# Editing a nanobody against a Nitrosomonadaceae toxin

Target, a toxin from Nitrosomonadaceae: MPAIYKRPLAQEDLIEIWEYIAADSIDRADAFIDIVDDKLRTLATQPGMGRTRDELMAELHSFPVGRYILFYELVTDGIALVRVLHSARDIPAQFAGE

Starting nanobody, numbered sequentially rather than by an antibody scheme: QVQLVETGGGLVQTGGSLRLSCKASGRTDNIRVMGWFRQAPGKERDFVAKIIVAPDTTTYADSVKGRFTISRDNASNMVYLLMNNLKPEDTAVYYCAAYTITITESGRIIPERYWGQGTQVTVSS

The predicted pose of the binder on its target:
């Protein structure tokens, strides 16, 4: 089973999204975490399913989950989740200075 | 490992007020949401109000908007429910809830829920 890592900013992103969804429904917030974990397991075995995003960061890929986008990078033994961002955000600005 | 203890329930006349309190103890540093639910006899447990910790964002059930106010005191790990203009249909056992997020060493994000024992609120006509 390929490794799945979450970088610190991705962990913070997921907690912030959980809190945002929990304002409406805690059950939906919990479900979102499960959906992300399920998708990461799929992406770890088939990392090419995501769109390449080298214009944002070398070796970066993206894959949508609902209104959010998973940004992950390939690593030696699997994948690392770098960010989870709402699709309406200014995505390039989130990677500036990288 | 969060423990919740509710206080402040009791008997009050229609139009009266009560303030419920909930003290959280144990591992309180990972609490992300606190809230109140209520359960009338023969009914399901219904959402009343919640507060997202930092920033204190509040959400209310439609049936209590404008009458109930949730607040918290971070220094004392307390959450409060101020209930004004009480009606007989507000009669229920009120439960405090806390929702935590734990990040494991492997990076898994685990949400968990904790409940208090409940406090009875009875609104007489």
């Amino acid at each position: 089973m390929p490794a799945i890592y979450k970088r610190p900013l991705a962990q913070e992103d997921l907690i912030e999204i959980w809190e945002y969804i929990a304002a409406d429904s805690i059950d939906r917030a919990d479900a979102f975490i499960d959906i992300v974990d399920d998708k990461l397991r799929t992406l770890a075995t088939q990392p090419g399913m995501g769109r390449t995003r080298d214009e944002l960061m070398a070796e970066l890929h993206s894959f949508p989950v609902g209104r959010y986008i998973l940004f992950y990078e390939l690593v030696t033994d699997g994948i690392a989740l770098v960010r989870v961002l709402h699709s309406a955000r200014d995505i390039p600005a989130q990677f500036a200075g990288e | 490992q969060v423990q919740l203890v509710e206080t402040g329930g009791g008997l009050v006349q229609t139009g009266g007020s009560l303030r419920l309190s909930c003290k959280a103890s144990g591992r309180t540093d990972n609490i992300r949401v606190m809230g109140w639910f209520r359960q009338a006899p023969g009914k399901e447990r219904d959402f009343v109000a919640k507060i997202i910790v930092a920033p204190d964002t509040t959400t209310y059930a439609d049936s209590v908007k404008g009458r109930f106010t949730i607040s918290r005191d971070n220094a004392s790990n307390m959450v409060y429910l101020l209930m004004n203009n009480l009606k007989p249909e507000d009669t229920a056992v009120y439960y405090c809830a806390a929702y935590t997020i734990t990040i494991t060493e492997s990076g898994r994000i685990i949400p968990e829920r904790y409940w208090g024992q409940g406090t009875q609120v009875t609104v007489s006509s």

All structures and effects on binding here were computed predictions, not measurements.

## CDR1, CDR2 and the target helix

The first variant combined R32K in the binder's CDR1 with T59S in CDR2. R32 had rested against target W18 and formed a salt bridge with E19, while T59 hydrogen-bonded to the target's A23 backbone. With both edits in place, the target was predicted to be engaged about as well as by the starting design, which remained the parent. K32 still reached target W18, but both polar links disappeared, suggesting that neither was essential here.

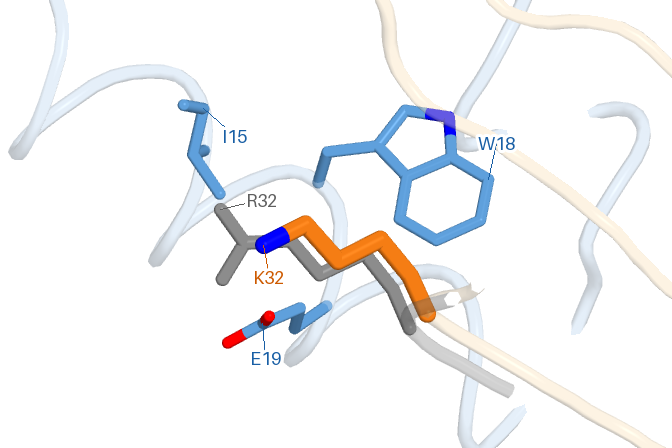
R32K beside target I15, W18 and E19, with the old side chain gray, the new one orange and target residues blue. The close-ups each come from a single predicted structure, whose polar contacts are dashed; the discussion ignores those that don't recur across predictions.

K50V and I52M changed CDR2, where K50 had hydrogen-bonded to the backbone of target A22 and A23, and I52 lay against those alanines. From what the model said, the pair likely diminished binding. M52 added contact with target E19, but V50 only grazed I26. Valine's side chain cannot donate hydrogen bonds, a plausible cost, though neither edit was tested alone.

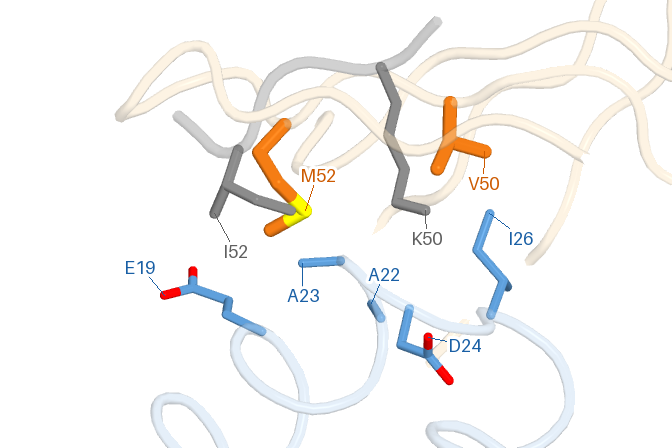
K50V and I52M near target E19, A22, A23 and I26.

V53R replaced a CDR2 residue that had no lasting contact with the target. What it produced was essentially unaltered predicted binding, and the parent stayed. The arginine found no steady partner either, which probably explains the indifference.

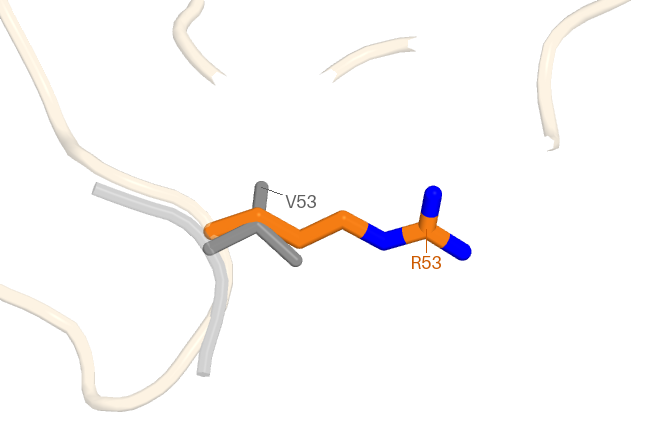
V53R, with no target residue close enough to draw.

## CDR3 and the surface around target W18

Y99D swapped a CDR3 tyrosine that had leaned on target W18 and I26. The variant's modelled affinity was higher than the parent's, so it became the new parent. D99 touched the same residues, while binder R113 lost its salt bridges to target D27 and D30. These contacts do not explain the gain, although a smaller side chain may have fitted more easily.

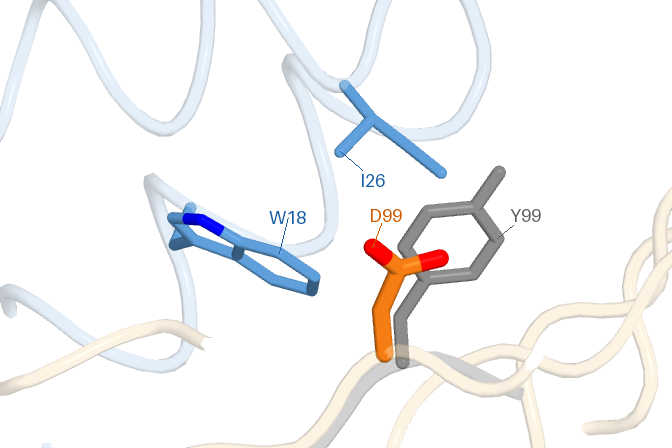
Y99D beside target W18 and I26.

I103V and I109L came together in CDR3. In the parent, I103 met target Q11 and I15, and I109 met target L14 and I33. The model suggested that the pair enhanced recognition, and both edits were carried forward. V103 kept only Q11, while L109 kept both hydrophobic partners. A better steric fit is plausible, but the credit cannot be assigned to either edit.

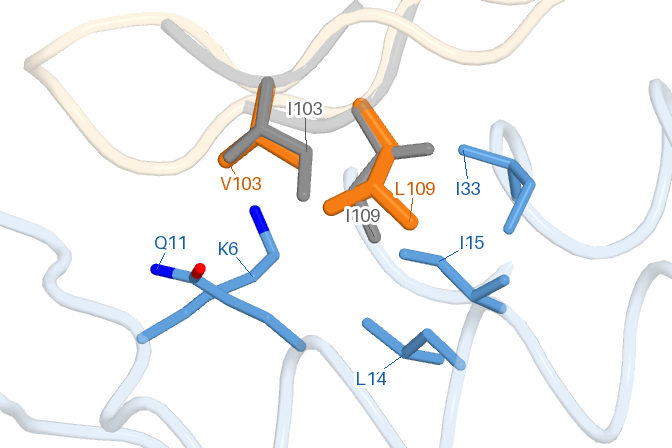
I103V and I109L among target Q11, L14, I15 and I33.

P111L replaced a CDR3 proline that had sat against target D30. On its own, this edit gave a variant predicted to bind far less tightly than the parent. L111 reached target I15, W18 and I33, but the binder shifted: its R32 and V33 left target W18, and its R108 approached the like-charged target R41. The proline probably maintained a loop shape that suited the rest of the interface.

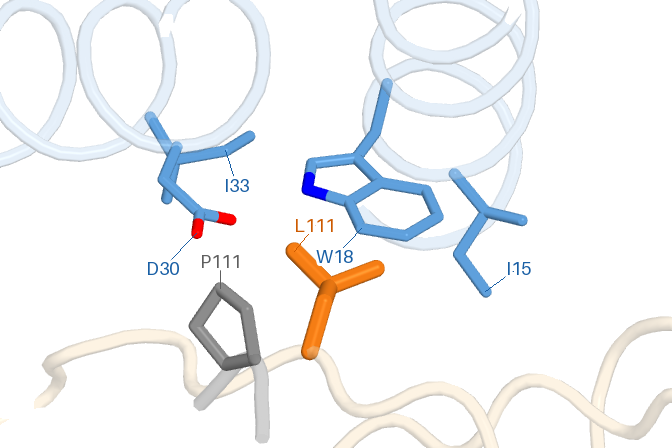
P111L with target I15, W18, D30 and I33.

V33L in CDR1 was paired with R113G in CDR3. V33 had contacted target W18, and R113 only brushed target I26. With these edits in place, computed engagement was worse than the parent's. L33 added target A22 and I26, while G113 had no stable contact. Leucine may have crowded the interface, or glycine may have loosened the loop.

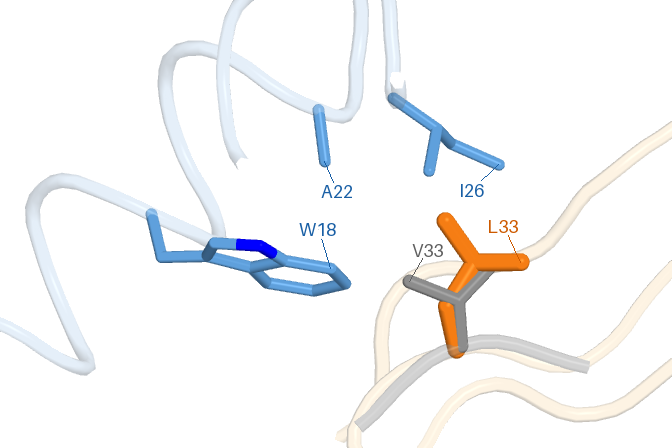
V33L against target W18, A22 and I26.

## The interface margins and position 99

T57M and G107Y altered CDR2 and CDR3. T57 had skimmed target A23, and the G107 backbone hydrogen-bonded to target K6. According to the model, the combination likely weakened binding. Y107 kept that bond and lay against target Y5 and K6, but binder I52, T59 and V103 lost their respective contacts with target A22, A23 and Q11. The added bulk may have nudged the binder off its seat.

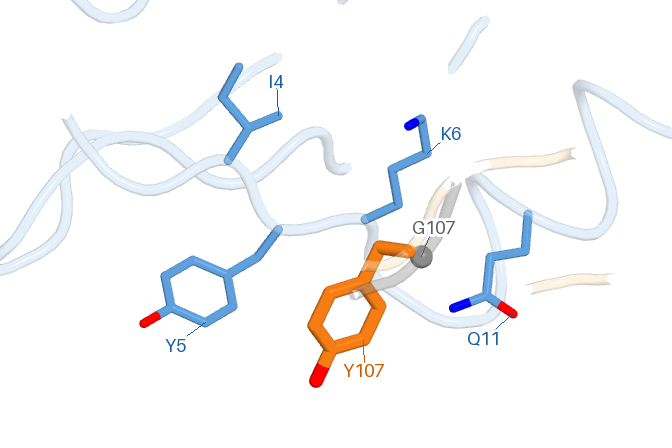
G107Y near target I4, Y5, K6 and Q11.

D29S removed a charge from a CDR1 position with no persistent target contact. It left predicted binding about the same and was not kept. S29 made no steady contact either, consistent with a position outside the interface.

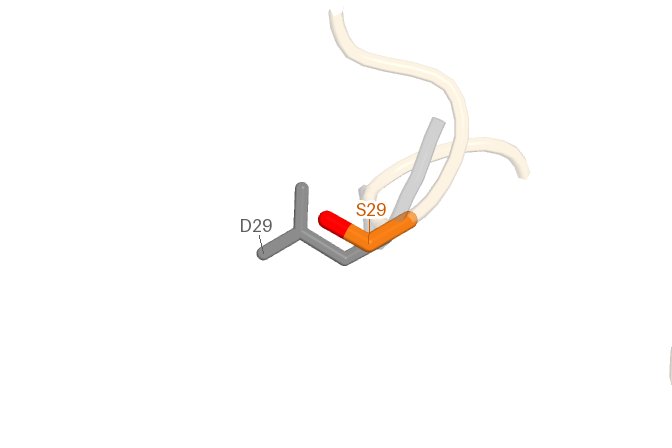
D29S, with no target residue within drawing range.

T57A and D99N changed binder residues that had, respectively, grazed target A23 and rested on target I26. The variant's computed affinity seemed about equal to that of the parent, which was retained. A57 lost its light contact, and N99 touched target W18 and I26. Since a neutral amide apparently served as well as aspartate, the earlier gain at 99 probably owed more to size than to charge.

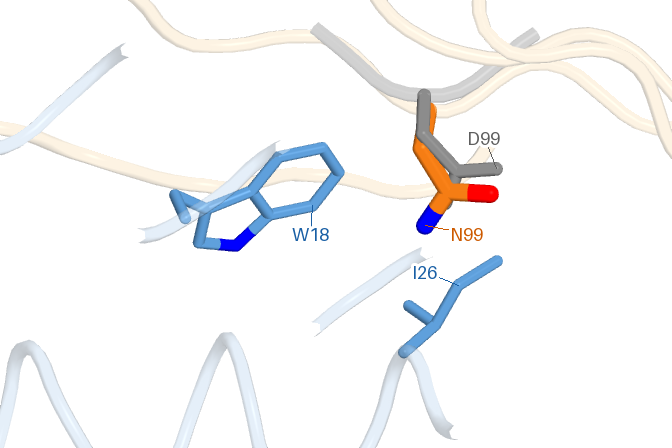
D99N beside target W18 and I26.

## The helix face from target I15 to A23

K50V returned, now with I101S. K50 had hydrogen-bonded to the backbone of target A22, and I101 in CDR3 covered target I15 and W18. The model suggested that the pair severely hindered recognition, and it could not place the binder reliably. Losing a hydrogen-bond donor and a hydrophobic contact together probably removed too much support.

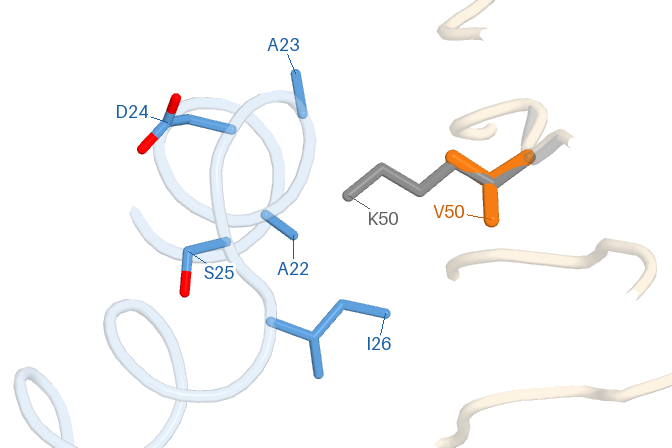
K50V laid onto the parent's pose, near target A22, A23, D24, S25 and I26.

I52H was combined with G107Q. I52 had spanned target E19, A22 and A23, while G107 made its backbone bond to target K6. Taken together, the edits gave a variant expected to bind far less tightly than the parent. H52 kept the alanines but lost E19, and Q107 gained a hydrogen bond to the K6 backbone. Binder V103 again left target Q11, as in the G107Y variant. A side chain at 107 may disturb the loop, and histidine may suit the alanines poorly.

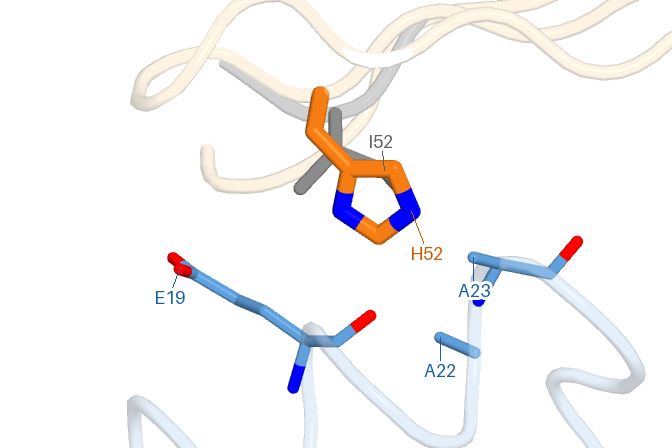
I52H facing target E19, A22 and A23.

R32E and I101T changed two binder residues that had both touched target I15 and W18, with R32 also salt-bridged to E19. With these edits in place, predicted engagement was far worse than the parent's, and no dependable binding geometry emerged. Glutamate would likely repel target E19, while threonine offers less hydrophobic surface. Both variants with a polar residue at 101 fared badly, though each carried a second edit.

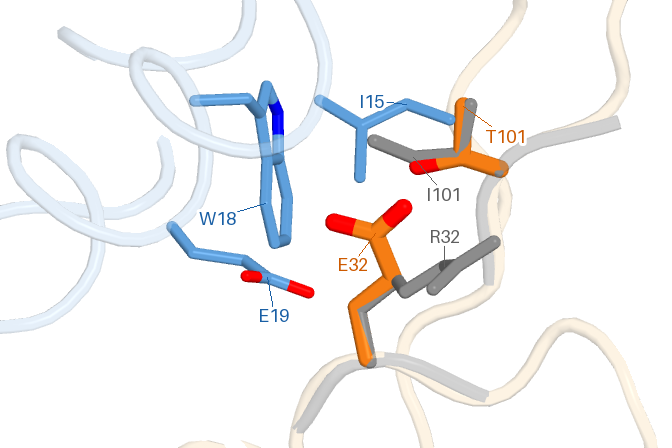
R32E and I101T laid onto the parent's pose, beside target I15, W18 and E19.

I52G and R108Y followed. I52 had covered target E19, A22 and A23, whereas R108 in CDR3 lightly touched target K6 and D37. By the model's account, the pair likely diminished binding greatly. G52 lost steady contact and binder I101 left target I15, although Y108 settled against target D37 and binder T57 against target A23. Removing the side chain over the alanines is a plausible cause.

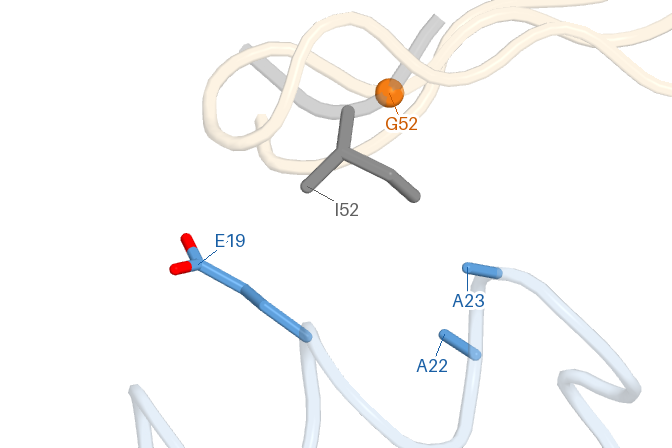
I52G opposite target E19, A22 and A23.

## The CDR3 tip and neighbouring loop edges

S106L and L109R both lay in CDR3. S106 had brushed target I4 and Y5, and L109 nestled against target L14 and I33. What they produced was much weaker predicted binding, with no trustworthy pose to inspect. Forcing a charge onto that hydrophobic patch would be costly, but S106L could have contributed.

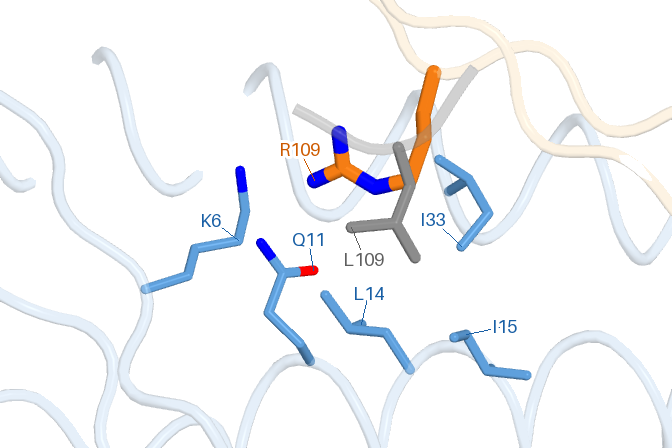
L109R among target K6, Q11, L14, I15 and I33.

V103L came with S106N. V103 had contacted target Q11, and S106 sat at the edge of target I4 and Y5. The variant's modelled affinity appeared lower than the parent's. L103 still met Q11 and N106 grazed I4, but binder R32 lost its salt bridge to target E19. The local contacts offer little explanation.

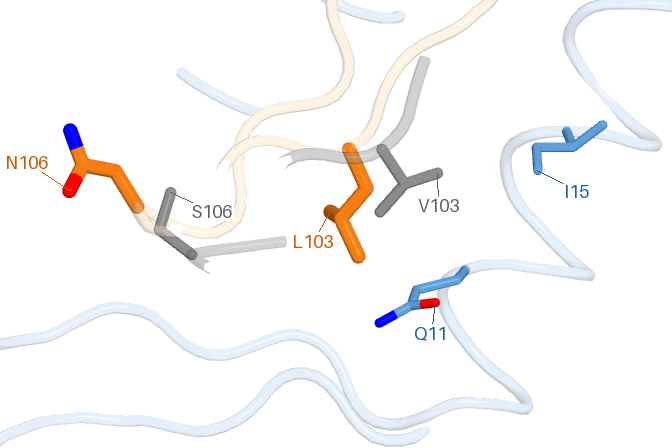
V103L and S106N with target Q11 and I15.

P55L in CDR2 was paired with E112S in CDR3, where neither original residue had held a steady target contact. The model suggested that the pair enhanced recognition, and both edits were kept. L55 just reached target E19 and Y20, while S112 found no lasting partner. Such light contact hardly explains the gain. A more adaptable CDR2 or less negative charge near an acidic target surface might have helped.

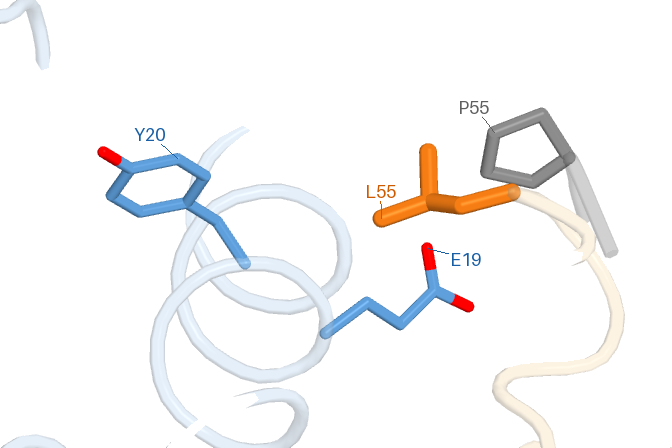
P55L near target E19 and Y20.

## What this target wants from a binder

The best design carried P55L, Y99D, I103V, I109L and E112S. It was predicted to bind far better than the starting nanobody, with a confidently modelled interface.

Its sequence: QVQLVETGGGLVQTGGSLRLSCKASGRTDNIRVMGWFRQAPGKERDFVAKIIVALDTTTYADSVKGRFTISRDNASNMVYLLMNNLKPEDTAVYYCAADTITVTESGRLIPSRYWGQGTQVTVSS

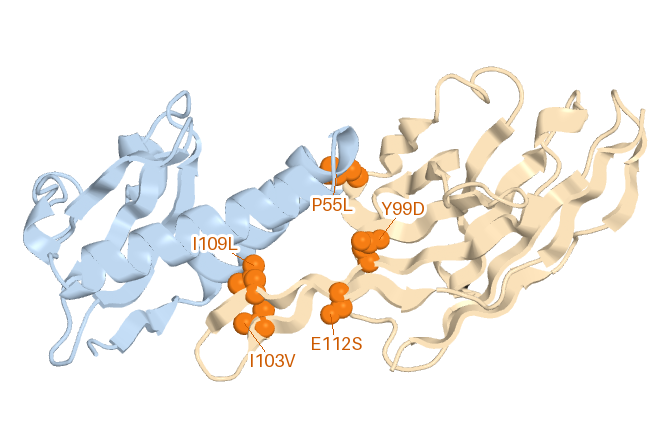
The final complex, with the target pale blue, the binder pale orange and side chains that differ from the start as orange spheres.

The predictions favored compact hydrophobic side chains along the target's helices: binder V33 and I101 around target W18, I52 over target A22 and A23, V103 by target Q11, and L109 on target L14 and I33. Polar links framed them, with binder R32 paired to target E19, and K50 and T59 bonded to the target backbone at A22 and A23. Lysine at 32 and serine at 59 were tolerated together.

Within CDR3, the predictions favored a small polar residue at 99, glycine at 107 beside target K6, and proline at 111 against target D30. They argued against leucine at 111 and, on the less certain evidence of paired edits, against an acid at 32, valine at 50, replacing I52, a polar residue at 101, bulk at 107 or a charge at 109. Extra local contacts often came with worse predicted binding when established ones elsewhere were lost.